# Editing a nanobody against the endonuclease RelE

This site on RelE, the mRNA-degrading toxin of a Bacteroidota RelBE toxin-antitoxin system, mixes hydrophobic side chains with aspartates and glutamates across helices and a neighbouring strand. A binder has to cover the greasy patches while leaving the carboxylates either solvated or paired with polar partners.

Target sequence: MKVDFLAKFDKDVDNILDKSILEDIADVIETVELAENITELKNIKKLVGFKNAYRIKIGKYRIGFFFENQTVEFARVVHRKDIYKIFP

Starting nanobody: EVQLVESGGGLVQPGGSLTLSCAASGFIFILFPMAWYRQAPGKKRELVAGISAKGRTNYMDSVKGRFTISRDNAKNSVYLQMNSLRAEDTAVYYCATSKRYSLYIEPDDDVLWGQGTLVTVSS

Folding the sequences together gives this model.
């Protein structure tokens, strides 16, 4: 699938110092690019009440993304305690 | 500031070997694809080899089996091992990255380039 990135996602990544989380983020991005559809992704949840919003679990962090027209738009990556406040 | 610094170029005989190195700084290296491009005099710059953040590789057909791209995320470095060198491999070799997190550097990406290192293959 195609990938795109919001500016807020880039800022969130800059705040992450944990190398293992950064490696997991890289793995998620690669997995999404290689996947043919959203159902191939692990640890994913569709957000109820939102048309195109999803979250992926990576340890204590969450990746929030939008999905439409075979494009995954990475929006946020923050600690699980913070994601509900800012995403979608 | 993003910086890519190539080294390891030089003069080598046909059939010889060289290892190119690229030291990267100013970005979170482990998230970005890296690549080697080359440009011979009077020709367009062409992709030689690419490597994803997670180590998935791709090669141009004429270098498959002779060249190996690798990365060391602990040293923020990417390498090109060039074996069985031929005269047609003579070029300036450039280290490159994309300004975006992606599997590969895409044709319409904003590409960041190093200064280049010259490889000359002649008898």
């Amino acid at each position: 699938m195609k990938v795109d990135f919001l500016a807020k996602f880039d800022k969130d990544v800059d705040n992450i110092l944990d190398k293992s989380i950064l490696e997991d983020i890289a793995d998620v991005i690669e997995t999404v690019e290689l996947a043919e559809n959203i159902t191939e992704l692990k640890n994913i949840k569709k957000l109820v009440g939102f048309k195109n919003a999803y979250r992926i679990k990576i340890g204590k962090y969450r990746i929030g993304f939008f999905f439409e027209n075979q494009t995954v738009e990475f929006a946020r990556v923050v600690h699980r305690k913070d994601i509900y406040k800012i995403f979608p | 500031e993003v910086q890519l610094v190539e080294s390891g170029g030089g003069l080598v005989q046909p059939g010889g070997s060289l290892t190119l190195s690229c030291a990267a700084s100013g970005f979170i290296f482990i998230l970005f694809p890296m690549a080697w491009y080359r440009q011979a005099p009077g020709k367009k710059r062409e992709l030689v080899a690419g490597i994803s953040a997670k180590g998935r590789t791709n090669y141009m057909d004429s270098v498959k089996g002779r060249f190996t791209i690798s990365r060391d995320n602990a040293k923020n470095s990417v390498y090109l091992q060039m074996n069985s060198l031929r005269a047609e491999d003579t070029a300036v070799y450039y280290c490159a990255t994309s300004k975006r997190y992606s599997l590969y550097i895409e044709p319409d990406d904003d590409v960041l380039w190093g200064q280049g290192t010259l490889v000359t293959v002649s008898s």

All structures and binding changes here are computed rather than measured. Numbering runs sequentially along each chain and follows no antibody scheme.

Initially, the nanobody's CDR1 lies against target Val13, Leu22, Ile25 and Ala26, and CDR2 follows the target helix from Ala26 to Leu34. CDR3 reaches from that helix across to the strand at Asp4 and Phe5. Each round edits the running best, beginning with this design.

## Round 1: S102G

Computationally, the binder carrying S102G binds far more favorably than the starting design. In CDR3, Ser102 only grazes target Glu33, and glycine brushes both Ile29 and Glu33. Such light contacts hardly explain the gain; glycine may relieve crowding or permit a backbone conformation that seats the loop better. S102G is carried forward.

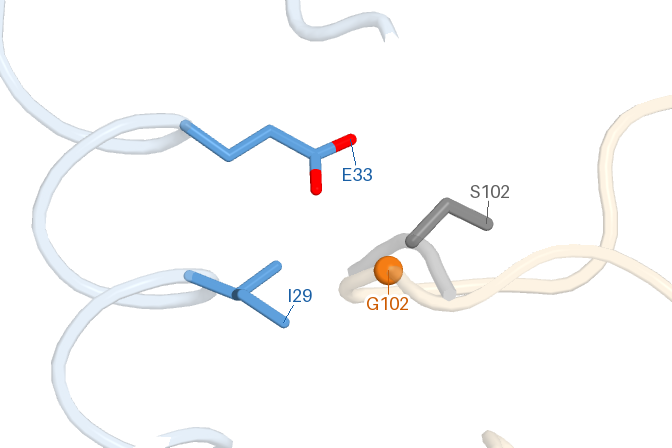
S102G near target Ile29 and Glu33, with the old side chain in gray, the new in orange and target residues in blue. In every panel, a dashed line is a polar contact in that particular model; the text goes by what most predictions agree on, which may be fewer bonds.

## Round 2: R56P

With R56P, the nanobody is predicted to be a much looser binder than the running best. Arg56 in CDR2 rests against target Leu34, whereas proline loses that contact and only skims Glu30. Proline also removes a positive charge near an acidic surface and may distort the backbone. Arg56 stays.

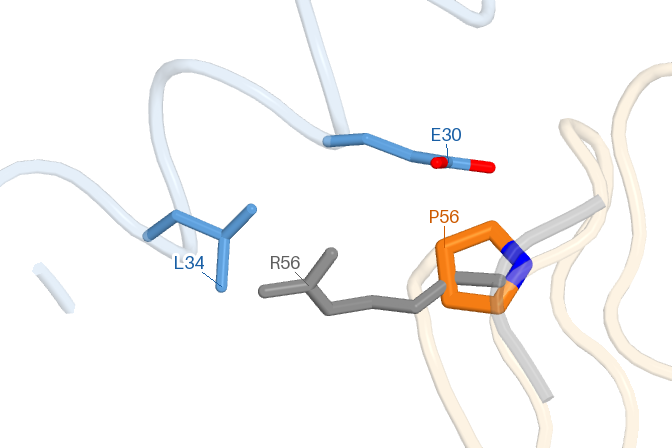
R56P with target Glu30 and Leu34.

## Round 3: I28T and P33L

Together, I28T and P33L reduce predicted affinity. In CDR1, Ile28 spans target Val13 and Leu22, while the smaller, more polar threonine holds only Leu22. Binder position 33 has no steady contact either way. Contacts also shift elsewhere, including new CDR2 backbone hydrogen bonds to target Glu30, so the loss cannot be assigned to one edit. Both are dropped.

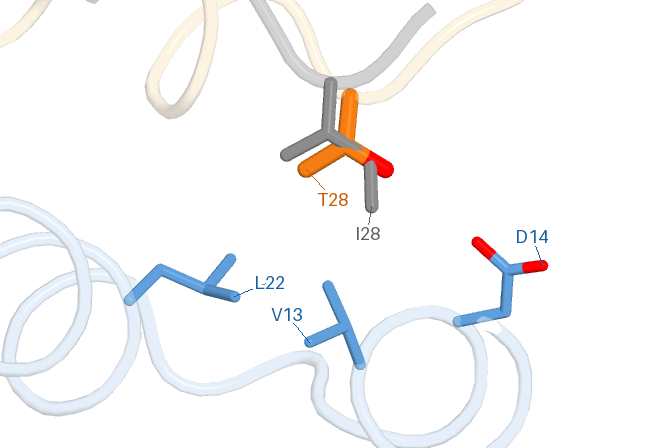
I28T with target Val13, Asp14 and Leu22.

## Round 4: L31F

Against the running best, the L31F variant loses heavily on modelled affinity. Leu31 in CDR1 nestles among target Leu22, Ile25 and Ala26. The variant cannot be placed reliably on the target, so it is only a guess that the ring is too bulky. Leu31 stays.

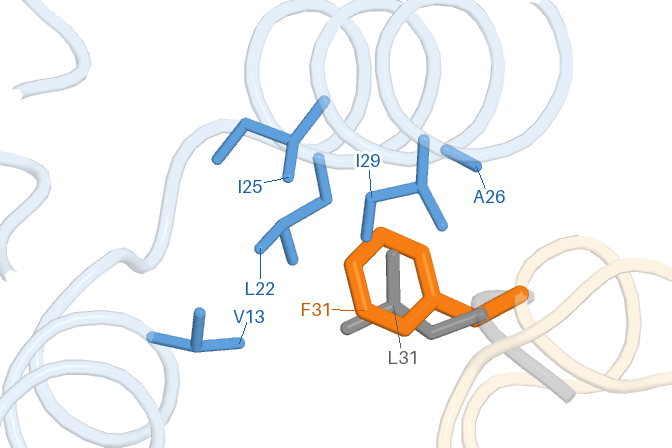
L31F with target Val13, Leu22, Ile25, Ala26 and Ile29.

## Round 5: L103F

The binder carrying L103F is computed to bind much less favorably than the running best. Leu103 in CDR3 lies against target Glu30, Glu33 and Leu34, with a backbone hydrogen bond to Glu33. Phenylalanine keeps that bond but loses the packing against Glu33, suggesting that a flat ring follows this helix less well. The edit is discarded.

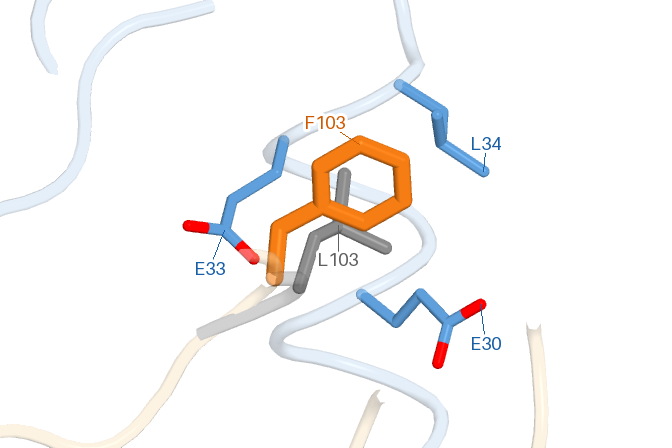
L103F with target Glu30, Glu33 and Leu34.

## Round 6: R100Y

Next is R100Y, which yields a looser predicted binder than the running best. Arg100 in CDR3 donates a hydrogen bond to the backbone of target Val3, while tyrosine finds no lasting contact. Arginine's flexible reach and charge probably suit this strand, which also carries Asp4. Arg100 stays.

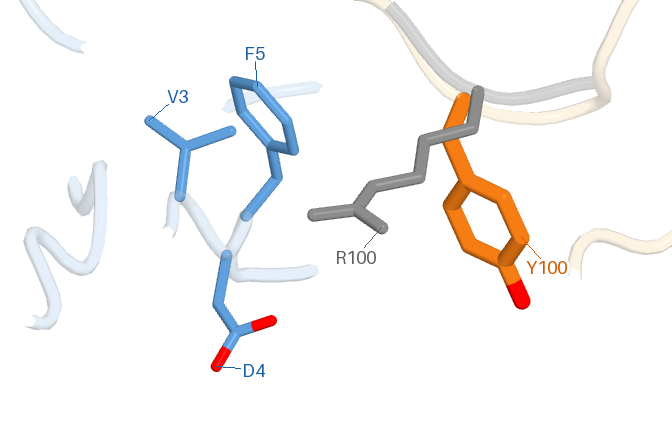
R100Y with target Val3, Asp4 and Phe5.

## Round 7: Y101P

The Y101P edit sharply reduces predicted affinity. Tyr101 in CDR3 answers both sides of the site's chemistry, covering target Phe5, Phe9 and Ile29 while hydrogen-bonding to Asp10. Proline offers neither an aromatic ring nor a hydroxyl, although no dependable bound structure emerges to show the consequences. Tyr101 is retained.

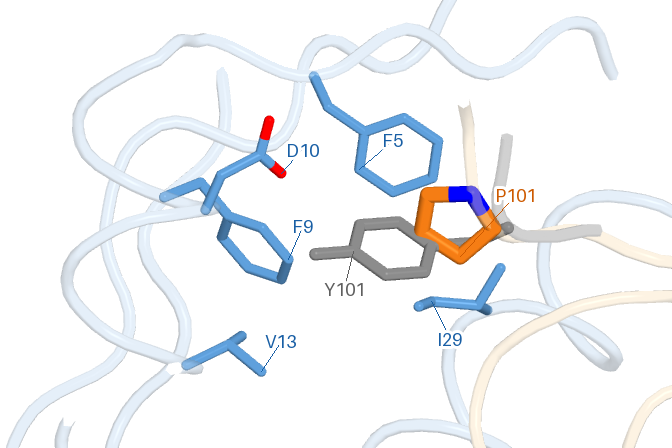
Y101P with target Phe5, Phe9, Asp10, Val13 and Ile29.

## Round 8: I28M

Against the running best, the I28M variant loses on computed affinity. Methionine keeps target Leu22 but gives up Val13, as threonine did. Since methionine is hydrophobic too, isoleucine's particular size and shape seem to be what bridges the two. Ile28 stays.

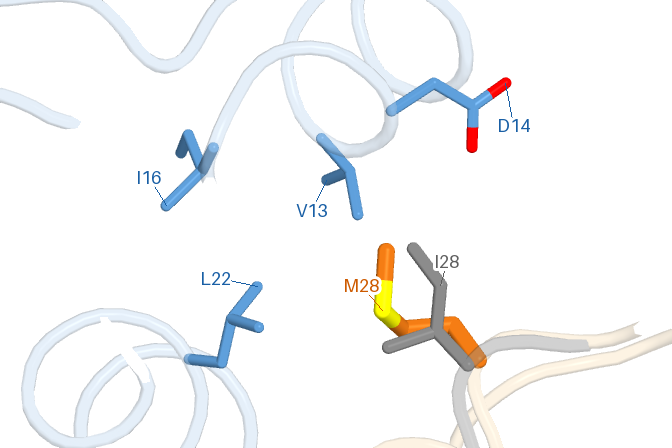
I28M with target Val13, Asp14, Ile16 and Leu22.

## Round 9: Y104F

Computationally, the binder carrying Y104F binds more favorably than the running best. Neither ring at this CDR3 position makes steady contact with the target, so the contacts do not explain why removing the hydroxyl helps. Y104F joins S102G in the running best.

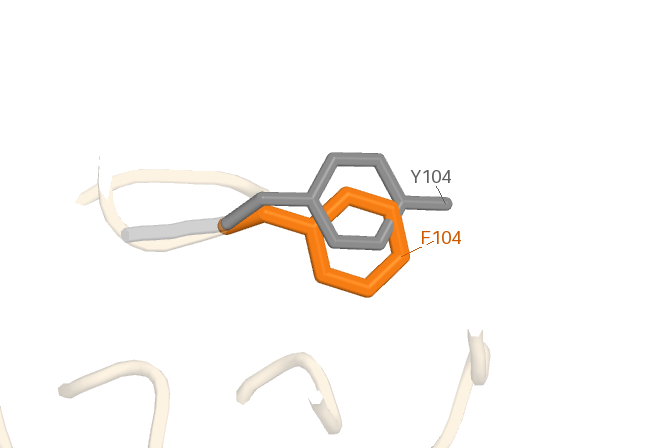
Y104F, with no target residue close enough to be drawn.

## Round 10: L103F

L103F is now evaluated alongside Phe104, and the result is a looser predicted binder than the running best. Phe103 again keeps the backbone hydrogen bond to target Glu33 while losing the packing against it. A new contact between binder Ile30 and target Glu23 evidently does not compensate. Leu103 stays.

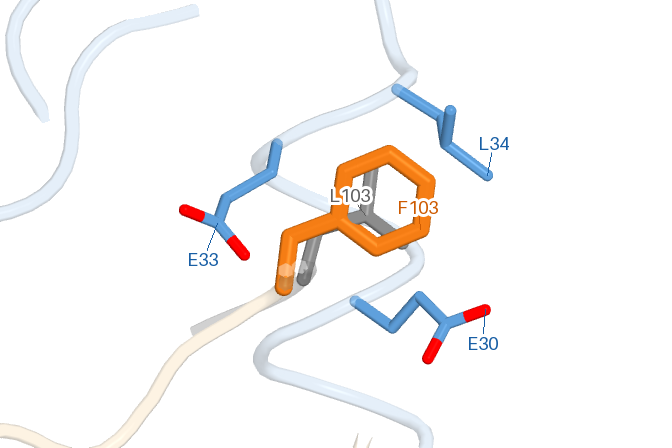
L103F with target Glu30, Glu33 and Leu34.

## Round 11: Y101R

The Y101R edit greatly reduces expected affinity. Arginine forms a salt bridge with target Asp10 and still touches Phe5, but abandons Phe9 and Ile29. Binder Arg100 also loses its hydrogen bond to target Val3. A charge pair appears to be a poor trade for tyrosine's hydrophobic coverage, and the edit is dropped.

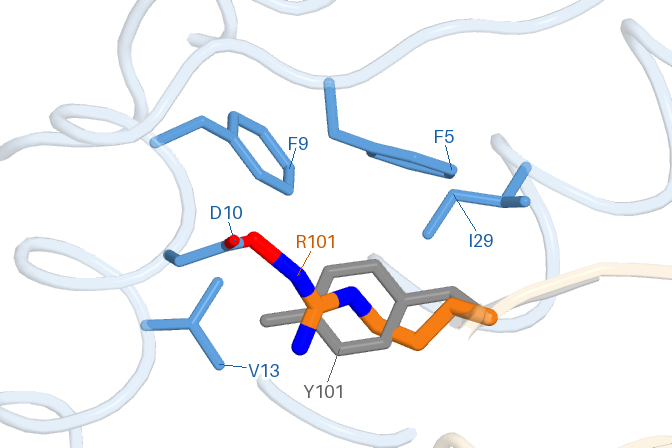
Y101R with target Phe5, Phe9, Asp10, Val13 and Ile29.

## Round 12: R100Y and Y101L

Against the running best, the variant with R100Y and Y101L loses badly on predicted affinity. It removes the side chains that hydrogen-bond to target Val3 and Asp10, and its bound arrangement is too uncertain to read. R100Y alone cost less in an earlier background, hinting that Leu101 adds to the damage. Neither is kept.

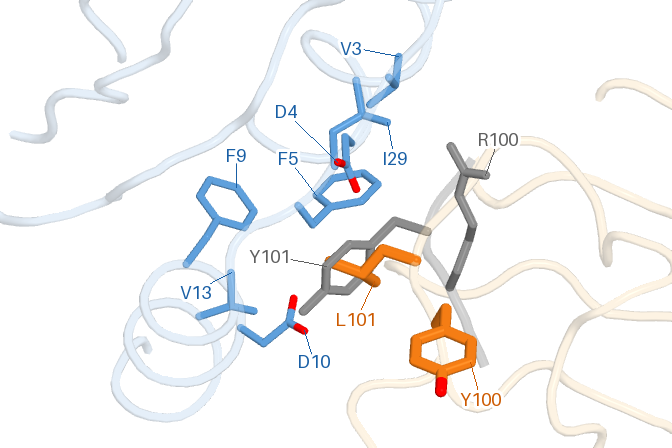
R100Y and Y101L with target Val3, Asp4, Phe5, Phe9, Asp10, Val13 and Ile29.

## Round 13: K54N and R100F

The binder carrying K54N and R100F is modelled to bind far less favorably than the running best. Lys54 in CDR2 lies along target Ala26, Asp27 and Glu30, and Arg100 holds the strand at Val3. Losing both positive charges plausibly hurts against an acidic face, but there is no trustworthy pose to inspect and the two effects cannot be separated. Both edits are discarded.

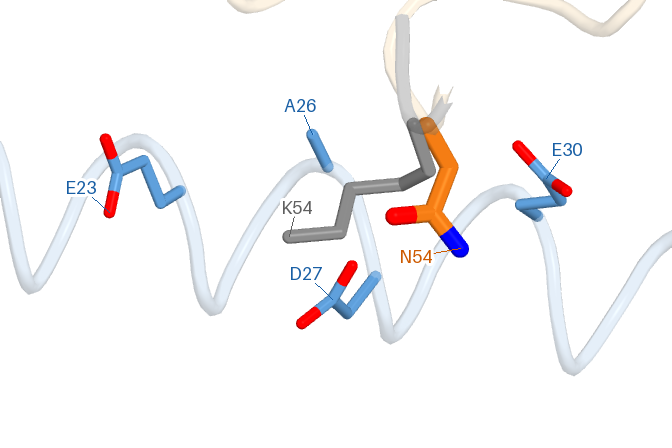
K54N with target Glu23, Ala26, Asp27 and Glu30.

## Round 14: L31F

L31F returns in the Phe104 background, giving a much looser predicted binder than the running best. This time the ring can be placed, and it adds target Val13 and Ile29 to leucine's contacts. Meanwhile binder Lys54 leaves target Ala26 and gains a salt bridge with Asp27, and binder Tyr101 stops packing against Asp10. The larger ring may win its contacts by unseating the rest of the interface. Leu31 stays.

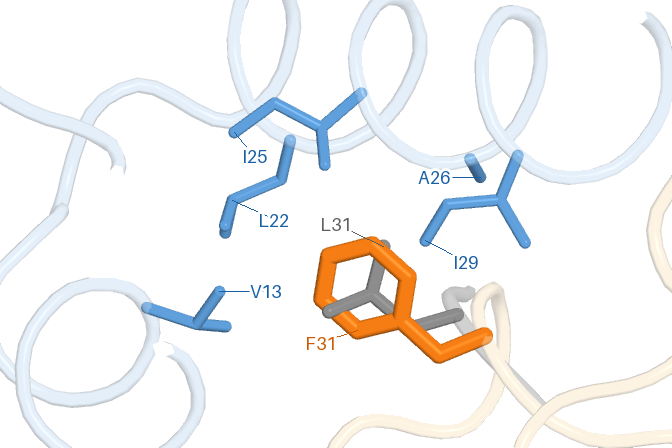
L31F with target Val13, Leu22, Ile25, Ala26 and Ile29.

## Round 15: R56F

The R56F edit lowers computed affinity. In the running best, Arg56 now forms a salt bridge with target Glu30 as well as touching Leu34. Phenylalanine preserves only the Leu34 contact, though binder Ala53 and Lys54 gain backbone hydrogen bonds to Glu30. Taken with R56P, this suggests that both packing and charge matter here. Arg56 stays.

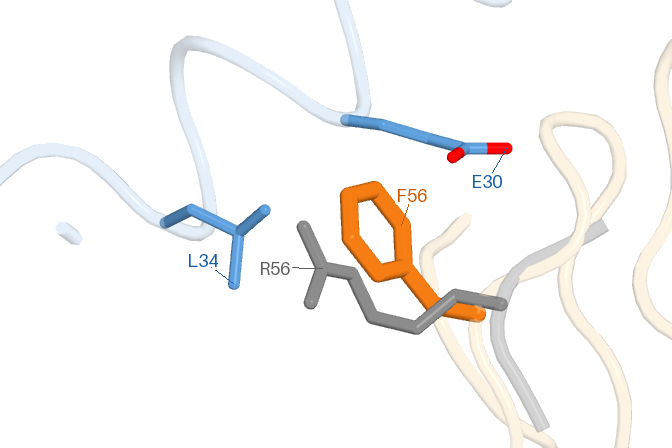
R56F with target Glu30 and Leu34.

## Round 16: G102S

Against the running best, the G102S reversion loses by a wide margin on predicted affinity. Serine still grazes target Glu33 but gives up glycine's light touch on Ile29. This mirrors round 1 and supports the idea that the loop needs glycine's small size or backbone freedom. Gly102 stays.

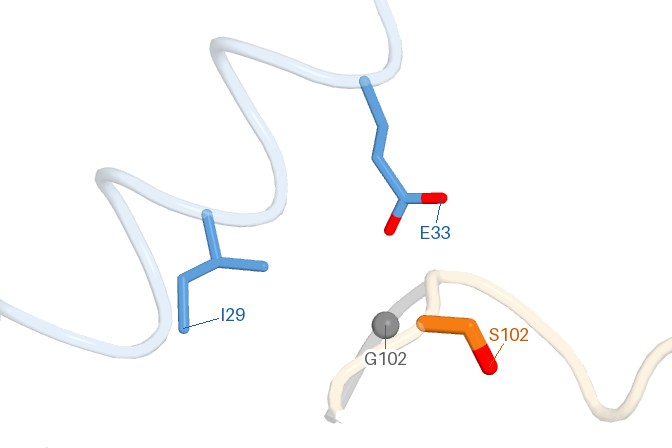
G102S with target Ile29 and Glu33.

## Round 17: N58R and E106R

Computationally, the binder carrying N58R and E106R binds more favorably than the running best. Glu106 in CDR3 holds a negative charge close to target Glu33, and arginine turns that likely repulsion into a salt bridge. Position 58 in CDR2 has no steady contact before or after. The charge reversal is the more visible explanation, but neither edit is tested alone. Both are carried forward.

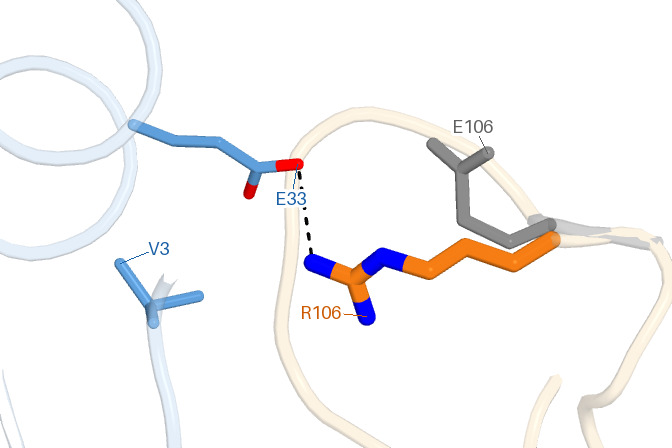
E106R with target Val3 and Glu33.

## The design with N58R, S102G, Y104F and E106R

The overall best design has a confidently modelled interface and is predicted to bind far better than the start.

Final sequence: EVQLVESGGGLVQPGGSLTLSCAASGFIFILFPMAWYRQAPGKKRELVAGISAKGRTRYMDSVKGRFTISRDNAKNSVYLQMNSLRAEDTAVYYCATSKRYGLFIRPDDDVLWGQGTLVTVSS

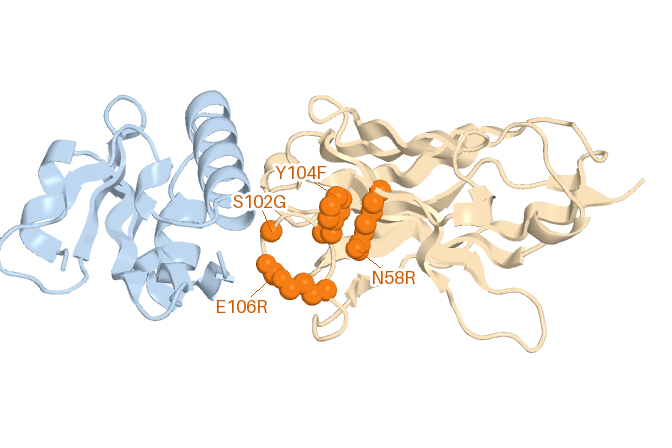
The whole final complex, with the target in pale blue, the binder in pale orange and side chains that differ from the start as orange spheres.

## What this target wants from a binder

In CDR3, the predictions favor tyrosine at 101 to cover target Phe5, Phe9 and Ile29 while hydrogen-bonding to Asp10, glycine at 102, and leucine at 103 against the helix. Phenylalanine is preferred to tyrosine at 104, for no evident contact reason. In CDR1, they favor branched aliphatic residues, Ile28 and Leu31, on the patch around target Leu22.

Around these hydrophobic contacts, they favor long, positively charged side chains: binder Lys54 and Arg56 near target Asp27 and Glu30, Arg100 at target Val3 and Asp4, and Arg106 opposite target Glu33. The evidence for Lys54 and Arg106 comes only from paired edits.

The predictions argue against proline at 56 or 101, phenylalanine in place of the leucines at 31 or 103, aromatics in place of the arginines at 56 or 100, and probably an acid facing target Glu33. An extra contact or salt bridge is not expected to help when it costs packing that already fits.